# Substitutions in a minibinder against the phage tail tube protein GTA-gp10

The binder covered a helical surface of GTA-gp10, a phage tail tube protein from Comamonadaceae. A nonpolar patch of leucine, methionine and alanine lay at its centre, bordered by charged and polar side chains. The 85-residue minibinder met this surface with its second and third helices.

Target sequence: MDHKNKNDDFEITPKLVFDLNLALYLDLVAALEGAGAITYRQMAARVLNISMDARADGEAGLSTVLEGVAKGFAGQSDGLSIELLKAARGLREDEAMGDIPMRPDLG

Starting binder sequence: GLEELKEEAQEIIDRFSEEIDDNDLFTEEEREKFKEAAKSIAENNIAEYGEAGDDSEEAVQKALDEIEEFIQLMLEHMIKQKKAQ

All structures and effects on binding came from computational prediction, and none was measured. Each round altered the best design so far, called the template. Target residues are labelled as such, and all others belong to the binder.

## The face of helix 2

Round 1 combined A37L and N44M, and predicted binding was weaker. A37 had rested against target M52, and N44 had hydrogen-bonded to target E67. The variant could not be placed reliably, so crowding by leucine and loss of the hydrogen bond were only possible explanations.

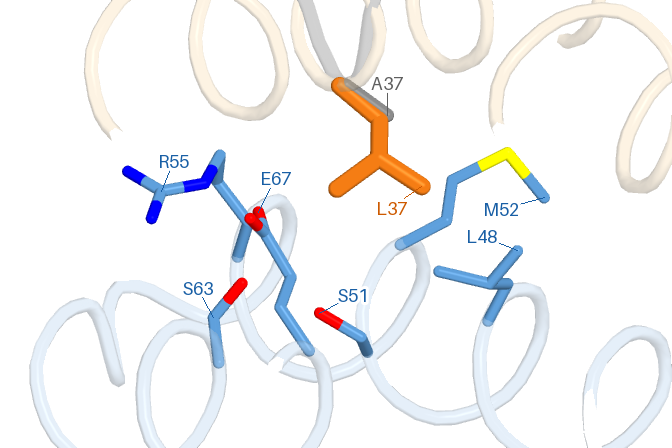
A37L, overlaid on the earlier pose near target M52 and R55, with the old side chain gray, the new one orange and target residues blue. Dashes in these pictures mark polar contacts in a single prediction; the text goes by what most predictions agree on, which may be fewer bonds.

## Along helix 3

Round 2 introduced E66T and Q81R, which strengthened predicted binding and entered the template. T66 gave up a salt bridge to target K71. Where Q81 had only grazed target N49, the longer, positive arginine hydrogen-bonded to it and formed a salt bridge with target D53. That gain plausibly outweighed the loss, although neither substitution was tested alone.

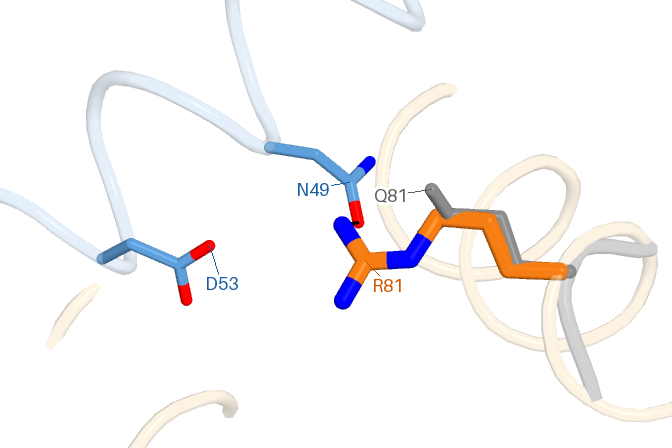
Q81R beside target N49 and D53, with the old binder overlaid on the new pose.

With L73Y in round 3, predicted binding weakened. Leucine had packed against target R41 and A45. Tyrosine kept both contacts, reached target A44 and hydrogen-bonded to target R41, so the contacts alone did not explain the decline.

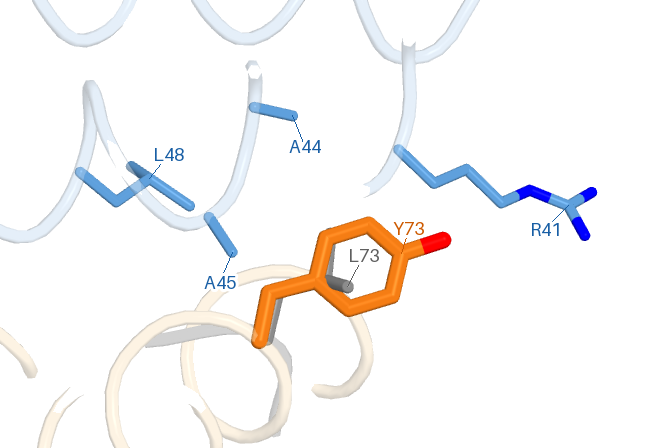
L73Y among target R41, A44, A45 and L48.

## Around target L48 and M52

Round 4 tested I41K on helix 2, and predicted binding was much weaker. Isoleucine had lightly touched target L48 and E67, while the lysine variant had no dependable pose. A charge may have been poorly tolerated so near the nonpolar patch.

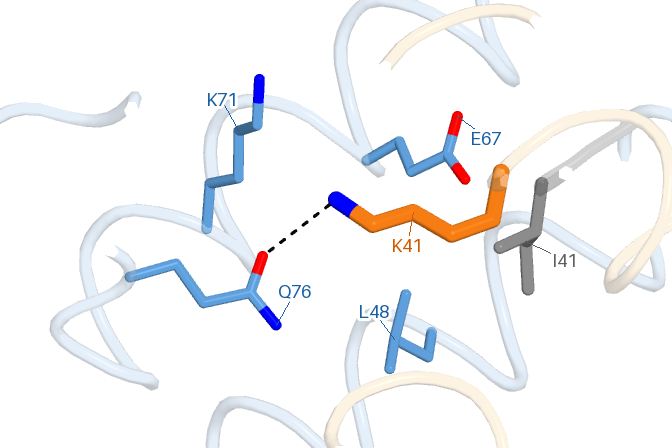
I41K near target L48, E67 and K71.

M78F, on helix 3, gave stronger predicted binding in round 5 and was carried forward. Both side chains packed against target M52, but now F34 did too, and R81 settled against target N49. The rigid aromatic ring probably filled this space better and helped seat its neighbours.

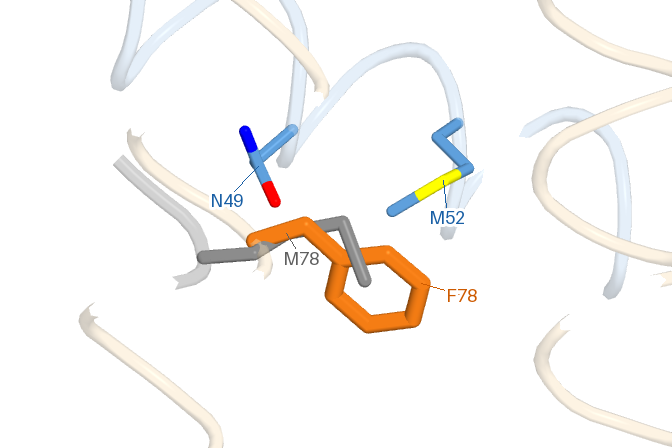
M78F beside target N49 and M52.

## Target R55, E67 and K71

Round 6 paired S40W with F78S and left predicted binding much weaker. Tryptophan traded serine's hydrogen bonds to target R55 and E67 for packing along target R55, S63 and T64. S78 let go of target M52 and hydrogen-bonded to target N49, while R81 lost its own bond to that residue. Either substitution could have been costly.

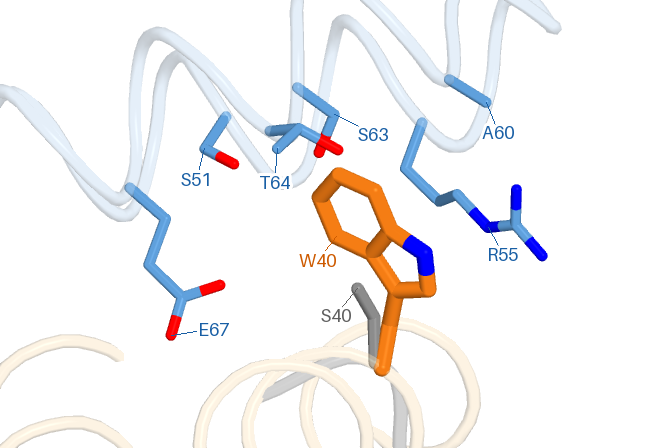
S40W near target R55, S63, T64 and E67.

In round 7, N45I on helix 2 sharply weakened predicted binding. Asparagine had hydrogen-bonded to target K71, whereas isoleucine only brushed target E67. New packing between I41 and target L48 apparently could not make up for the missing polar partner.

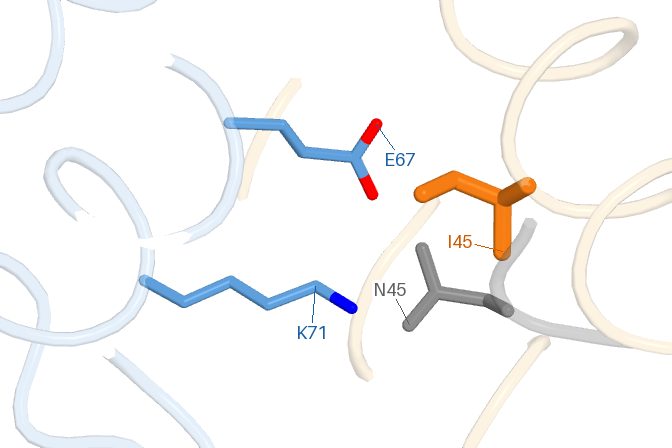
N45I near target E67 and K71.

## The central patch and its borders

Round 8 placed M74R on helix 3, and predicted binding fell steeply. Methionine had lain across target L48 and M52, with a backbone hydrogen bond to target N49. No reliable pose emerged for arginine, consistent with the cost of burying a charge against nonpolar side chains.

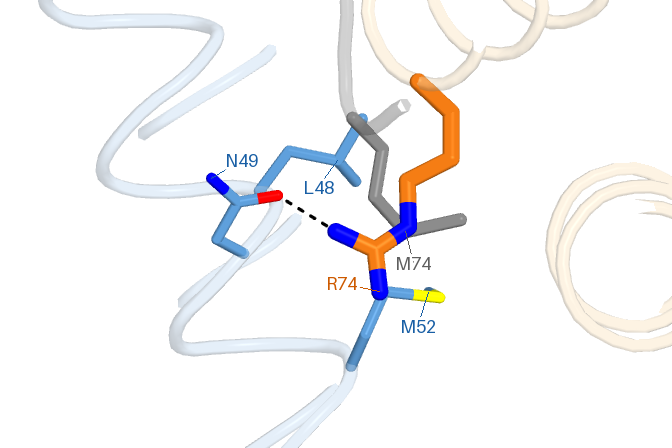
M74R beside target L48, N49 and M52.

S40G and F70L together made predicted binding stronger in round 9, and both joined the template. Glycine lost serine's hydrogen bonds to target R55 and E67, and leucine kept target L48 and K71 while releasing target A70 and A74. Meanwhile I41 and N44 packed against target E67, and N45 hydrogen-bonded to it. The smaller residues may have let helix 2 sit closer, though their contributions could not be separated.

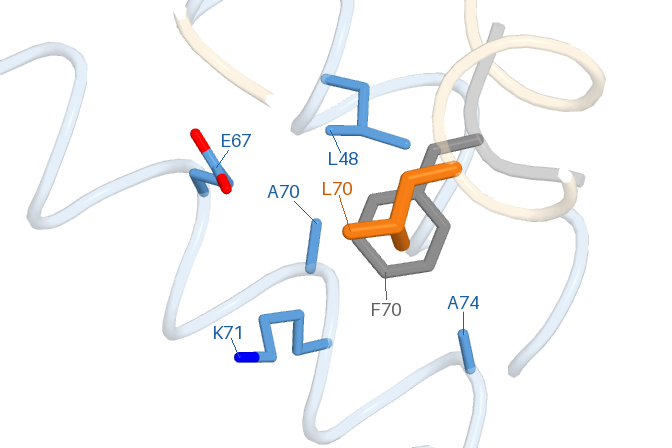
F70L among target L48, E67, A70, K71 and A74.

Round 10 brought K33I and L73V, with much weaker predicted binding. On helix 2, K33 had laid its chain along target M52 and A56 and paired its charge with target D53; isoleucine held no lasting contact. Valine stayed on target R41 and A45 but exchanged target L48 for target A44. F34 also left target M52, suggesting a wider disturbance of the packing.

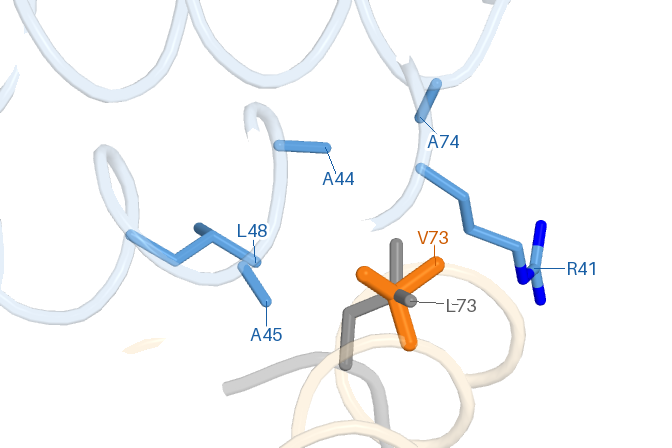
L73V near target R41, A44, A45 and L48.

For L70Y with H77E, in round 11, predicted binding was weaker. Tyrosine added target A74 to leucine's contacts. Glutamate kept histidine's packing against target A45, R46 and N49 and gained a salt bridge to target R46. These apparent gains left the result unexplained.

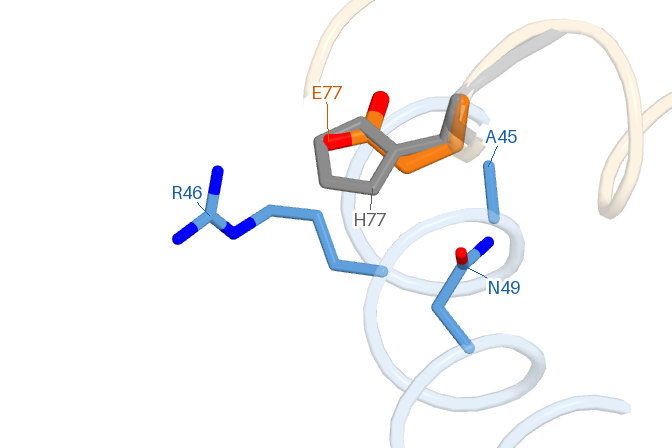
H77E beside target A45, R46 and N49, with the old binder overlaid on the new pose.

## The rims near target R55 and R41

Round 12 tried G40W alone, and predicted binding became far weaker. Glycine had scarcely met target R55 and E67, whereas tryptophan pressed against target M52, R55 and A56. K33 lost its packing with target M52 and A56, and F34 with target M52, so the large ring seemed to displace more useful contacts.

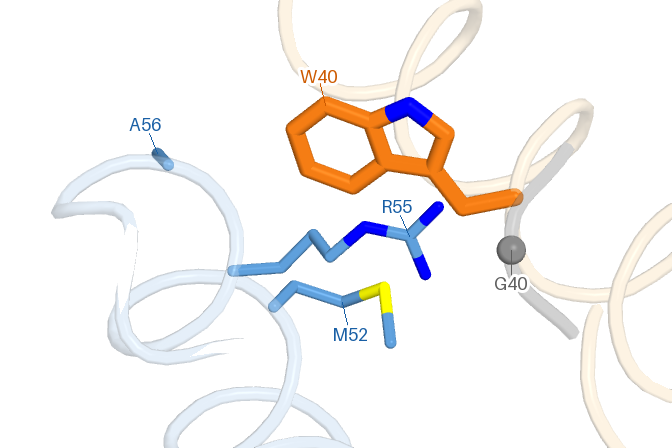
G40W beside target M52, R55 and A56.

E69Q, on helix 3, left predicted binding essentially unchanged in round 13, and the template kept glutamate. E69 had formed a salt bridge with target R41 in the starting design but by now only skimmed target R41 and A74. Glutamine's hydrogen bond to the backbone of target A74 brought no evident benefit.

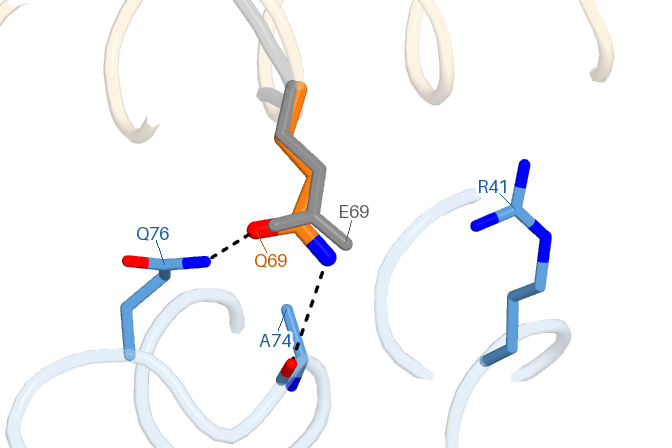
E69Q near target R41, A74 and Q76.

## Target N49, M52 and D53

In round 14, K33Y and F78W weakened predicted binding greatly. Tyrosine replaced lysine's salt bridge and packing with a hydrogen bond to target D53. Tryptophan hydrogen-bonded to target N49 instead of covering target M52. F34 also lost target M52 and M74 lost target L48, so the new polar contacts appeared to come at the expense of central packing.

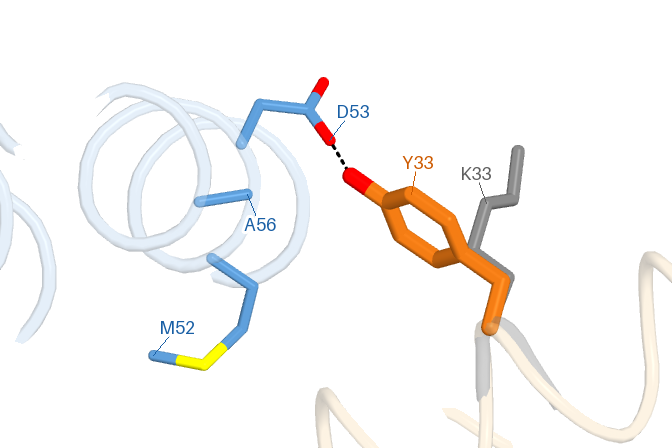
K33Y near target M52, D53 and A56, with the old binder overlaid on the new pose.

Round 15 combined K33H and R81L; predicted binding was much weaker. Histidine only grazed target N49 and D53, leucine found no stable partner, and the binder shifted on the target. Both salt bridges to target D53 were gone, which suggested that this carboxylate helped hold the binder in position.

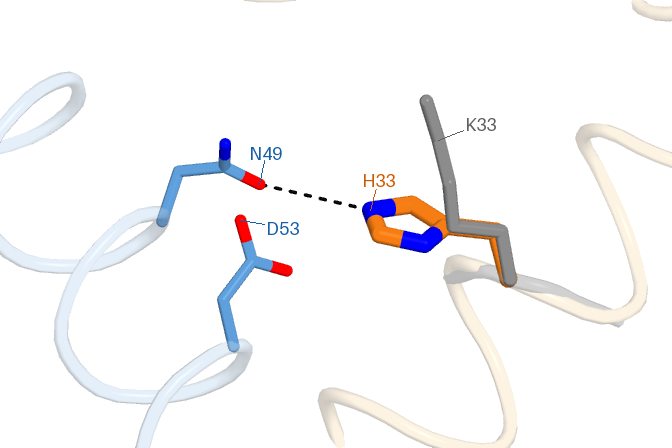
K33H near target N49 and D53, with the old binder overlaid on the new pose.

M74R with F78M, in round 16, produced far weaker predicted binding. Both original residues had packed against target M52, and the variant could not be positioned with confidence. The result agreed with round 8, which disfavored R74, and round 5, which ranked M78 below F78.

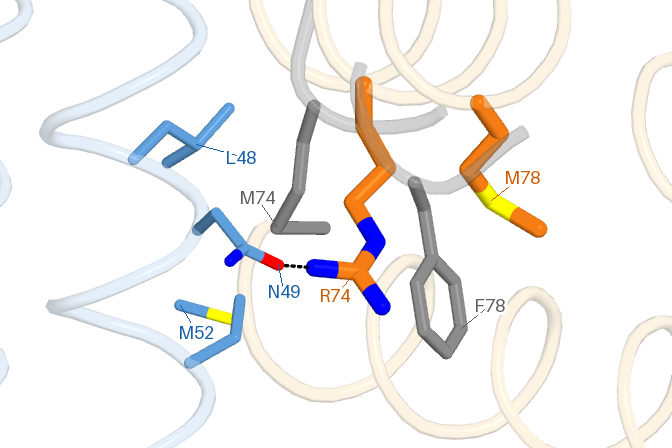
M74R and F78M beside target L48, N49 and M52.

Round 17 tested F78V, and predicted binding weakened. Valine hardly reached target N49 and M52. Although K33 gained packing against target D53, R81 lost its salt bridge there and its packing against target N49. The short, branched side chain was probably unable to fill the ring's place.

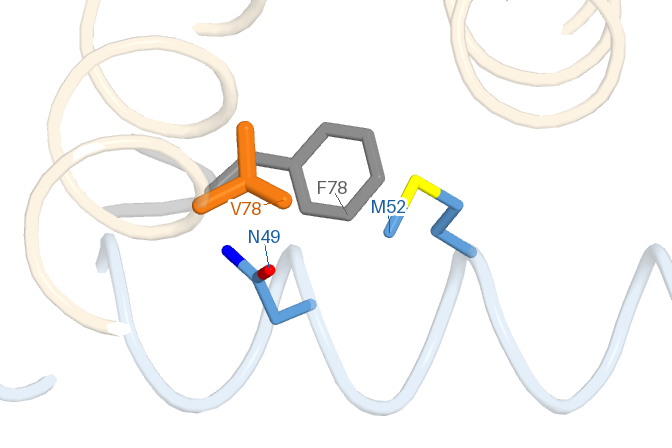
F78V beside target N49 and M52.

E36I and F78I made predicted binding much weaker in round 18. On helix 2, I36 packed against target R55, which glutamate had only brushed, but it removed a negative charge near that arginine. I78 still met target M52, yet F34 no longer did, and R81 lost the same contacts as in round 17. Merely touching the methionine seemed insufficient.

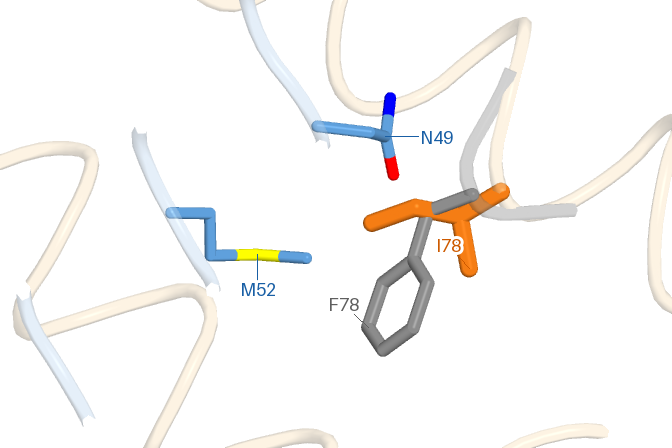
F78I beside target N49 and M52.

Round 19 joined E69R to F78V, and predicted binding dropped sharply. R69 packed against target Q76 but brought its positive charge close to target R41. Valine contacted target M52 this time, while R81 lost its bonds to target N49 and D53. The decline exceeded that of F78V alone, suggesting an added cost from charge repulsion.

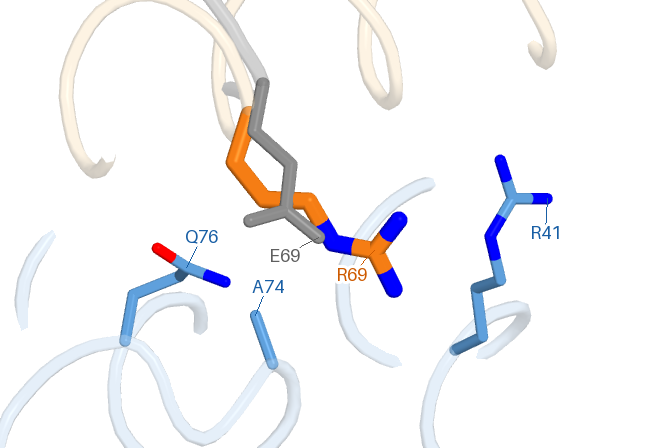
E69R near target R41, A74 and Q76.

## The whole interface

The best design was the template from round 9, carrying S40G, E66T, F70L, M78F and Q81R. Its predicted binding was much stronger than that of the starting design, and its interface was modelled with confidence.

Final binder sequence: GLEELKEEAQEIIDRFSEEIDDNDLFTEEEREKFKEAAKGIAENNIAEYGEAGDDSEEAVQKALDTIEELIQLMLEHFIKRKKAQ

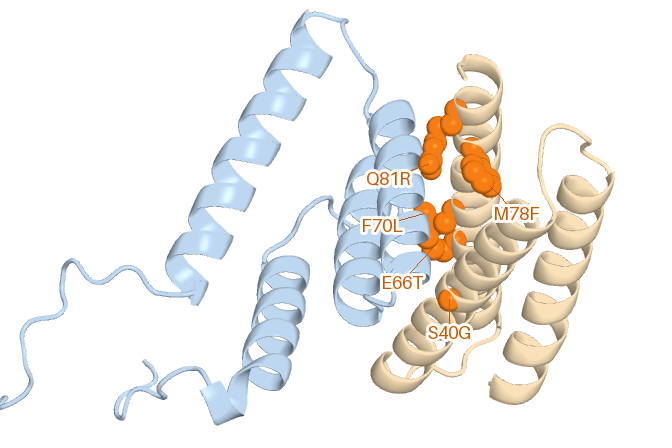
The final complex, with the target pale blue, the binder pale orange and side chains that differ from the start as orange spheres.

The predictions favored a fitted nonpolar centre, with L70, L73 and M74 over target L48, and F34, A37, M74 and F78 around target M52. Phenylalanine outranked methionine and valine at position 78, and leucine outranked tyrosine at 73. Beside this centre, H77 covered target A45, R46 and N49.

At the borders, they favored long, positive side chains at 33 and 81 facing target D53, although those positions changed only in pairs of substitutions. Target E67 and K71 were met by hydrogen-bonding asparagines at 44 and 45, with E48 adding a salt bridge to the lysine. Position 40 fared best when small, and 69 accepted glutamate or glutamine.

The predictions disfavored positive charge at 41 or 74, and probably at 69, along with tryptophan at 40 and isoleucine at 45. Extra contacts from a new side chain were a poor guide, especially when its neighbours lost their hold on target M52 or D53.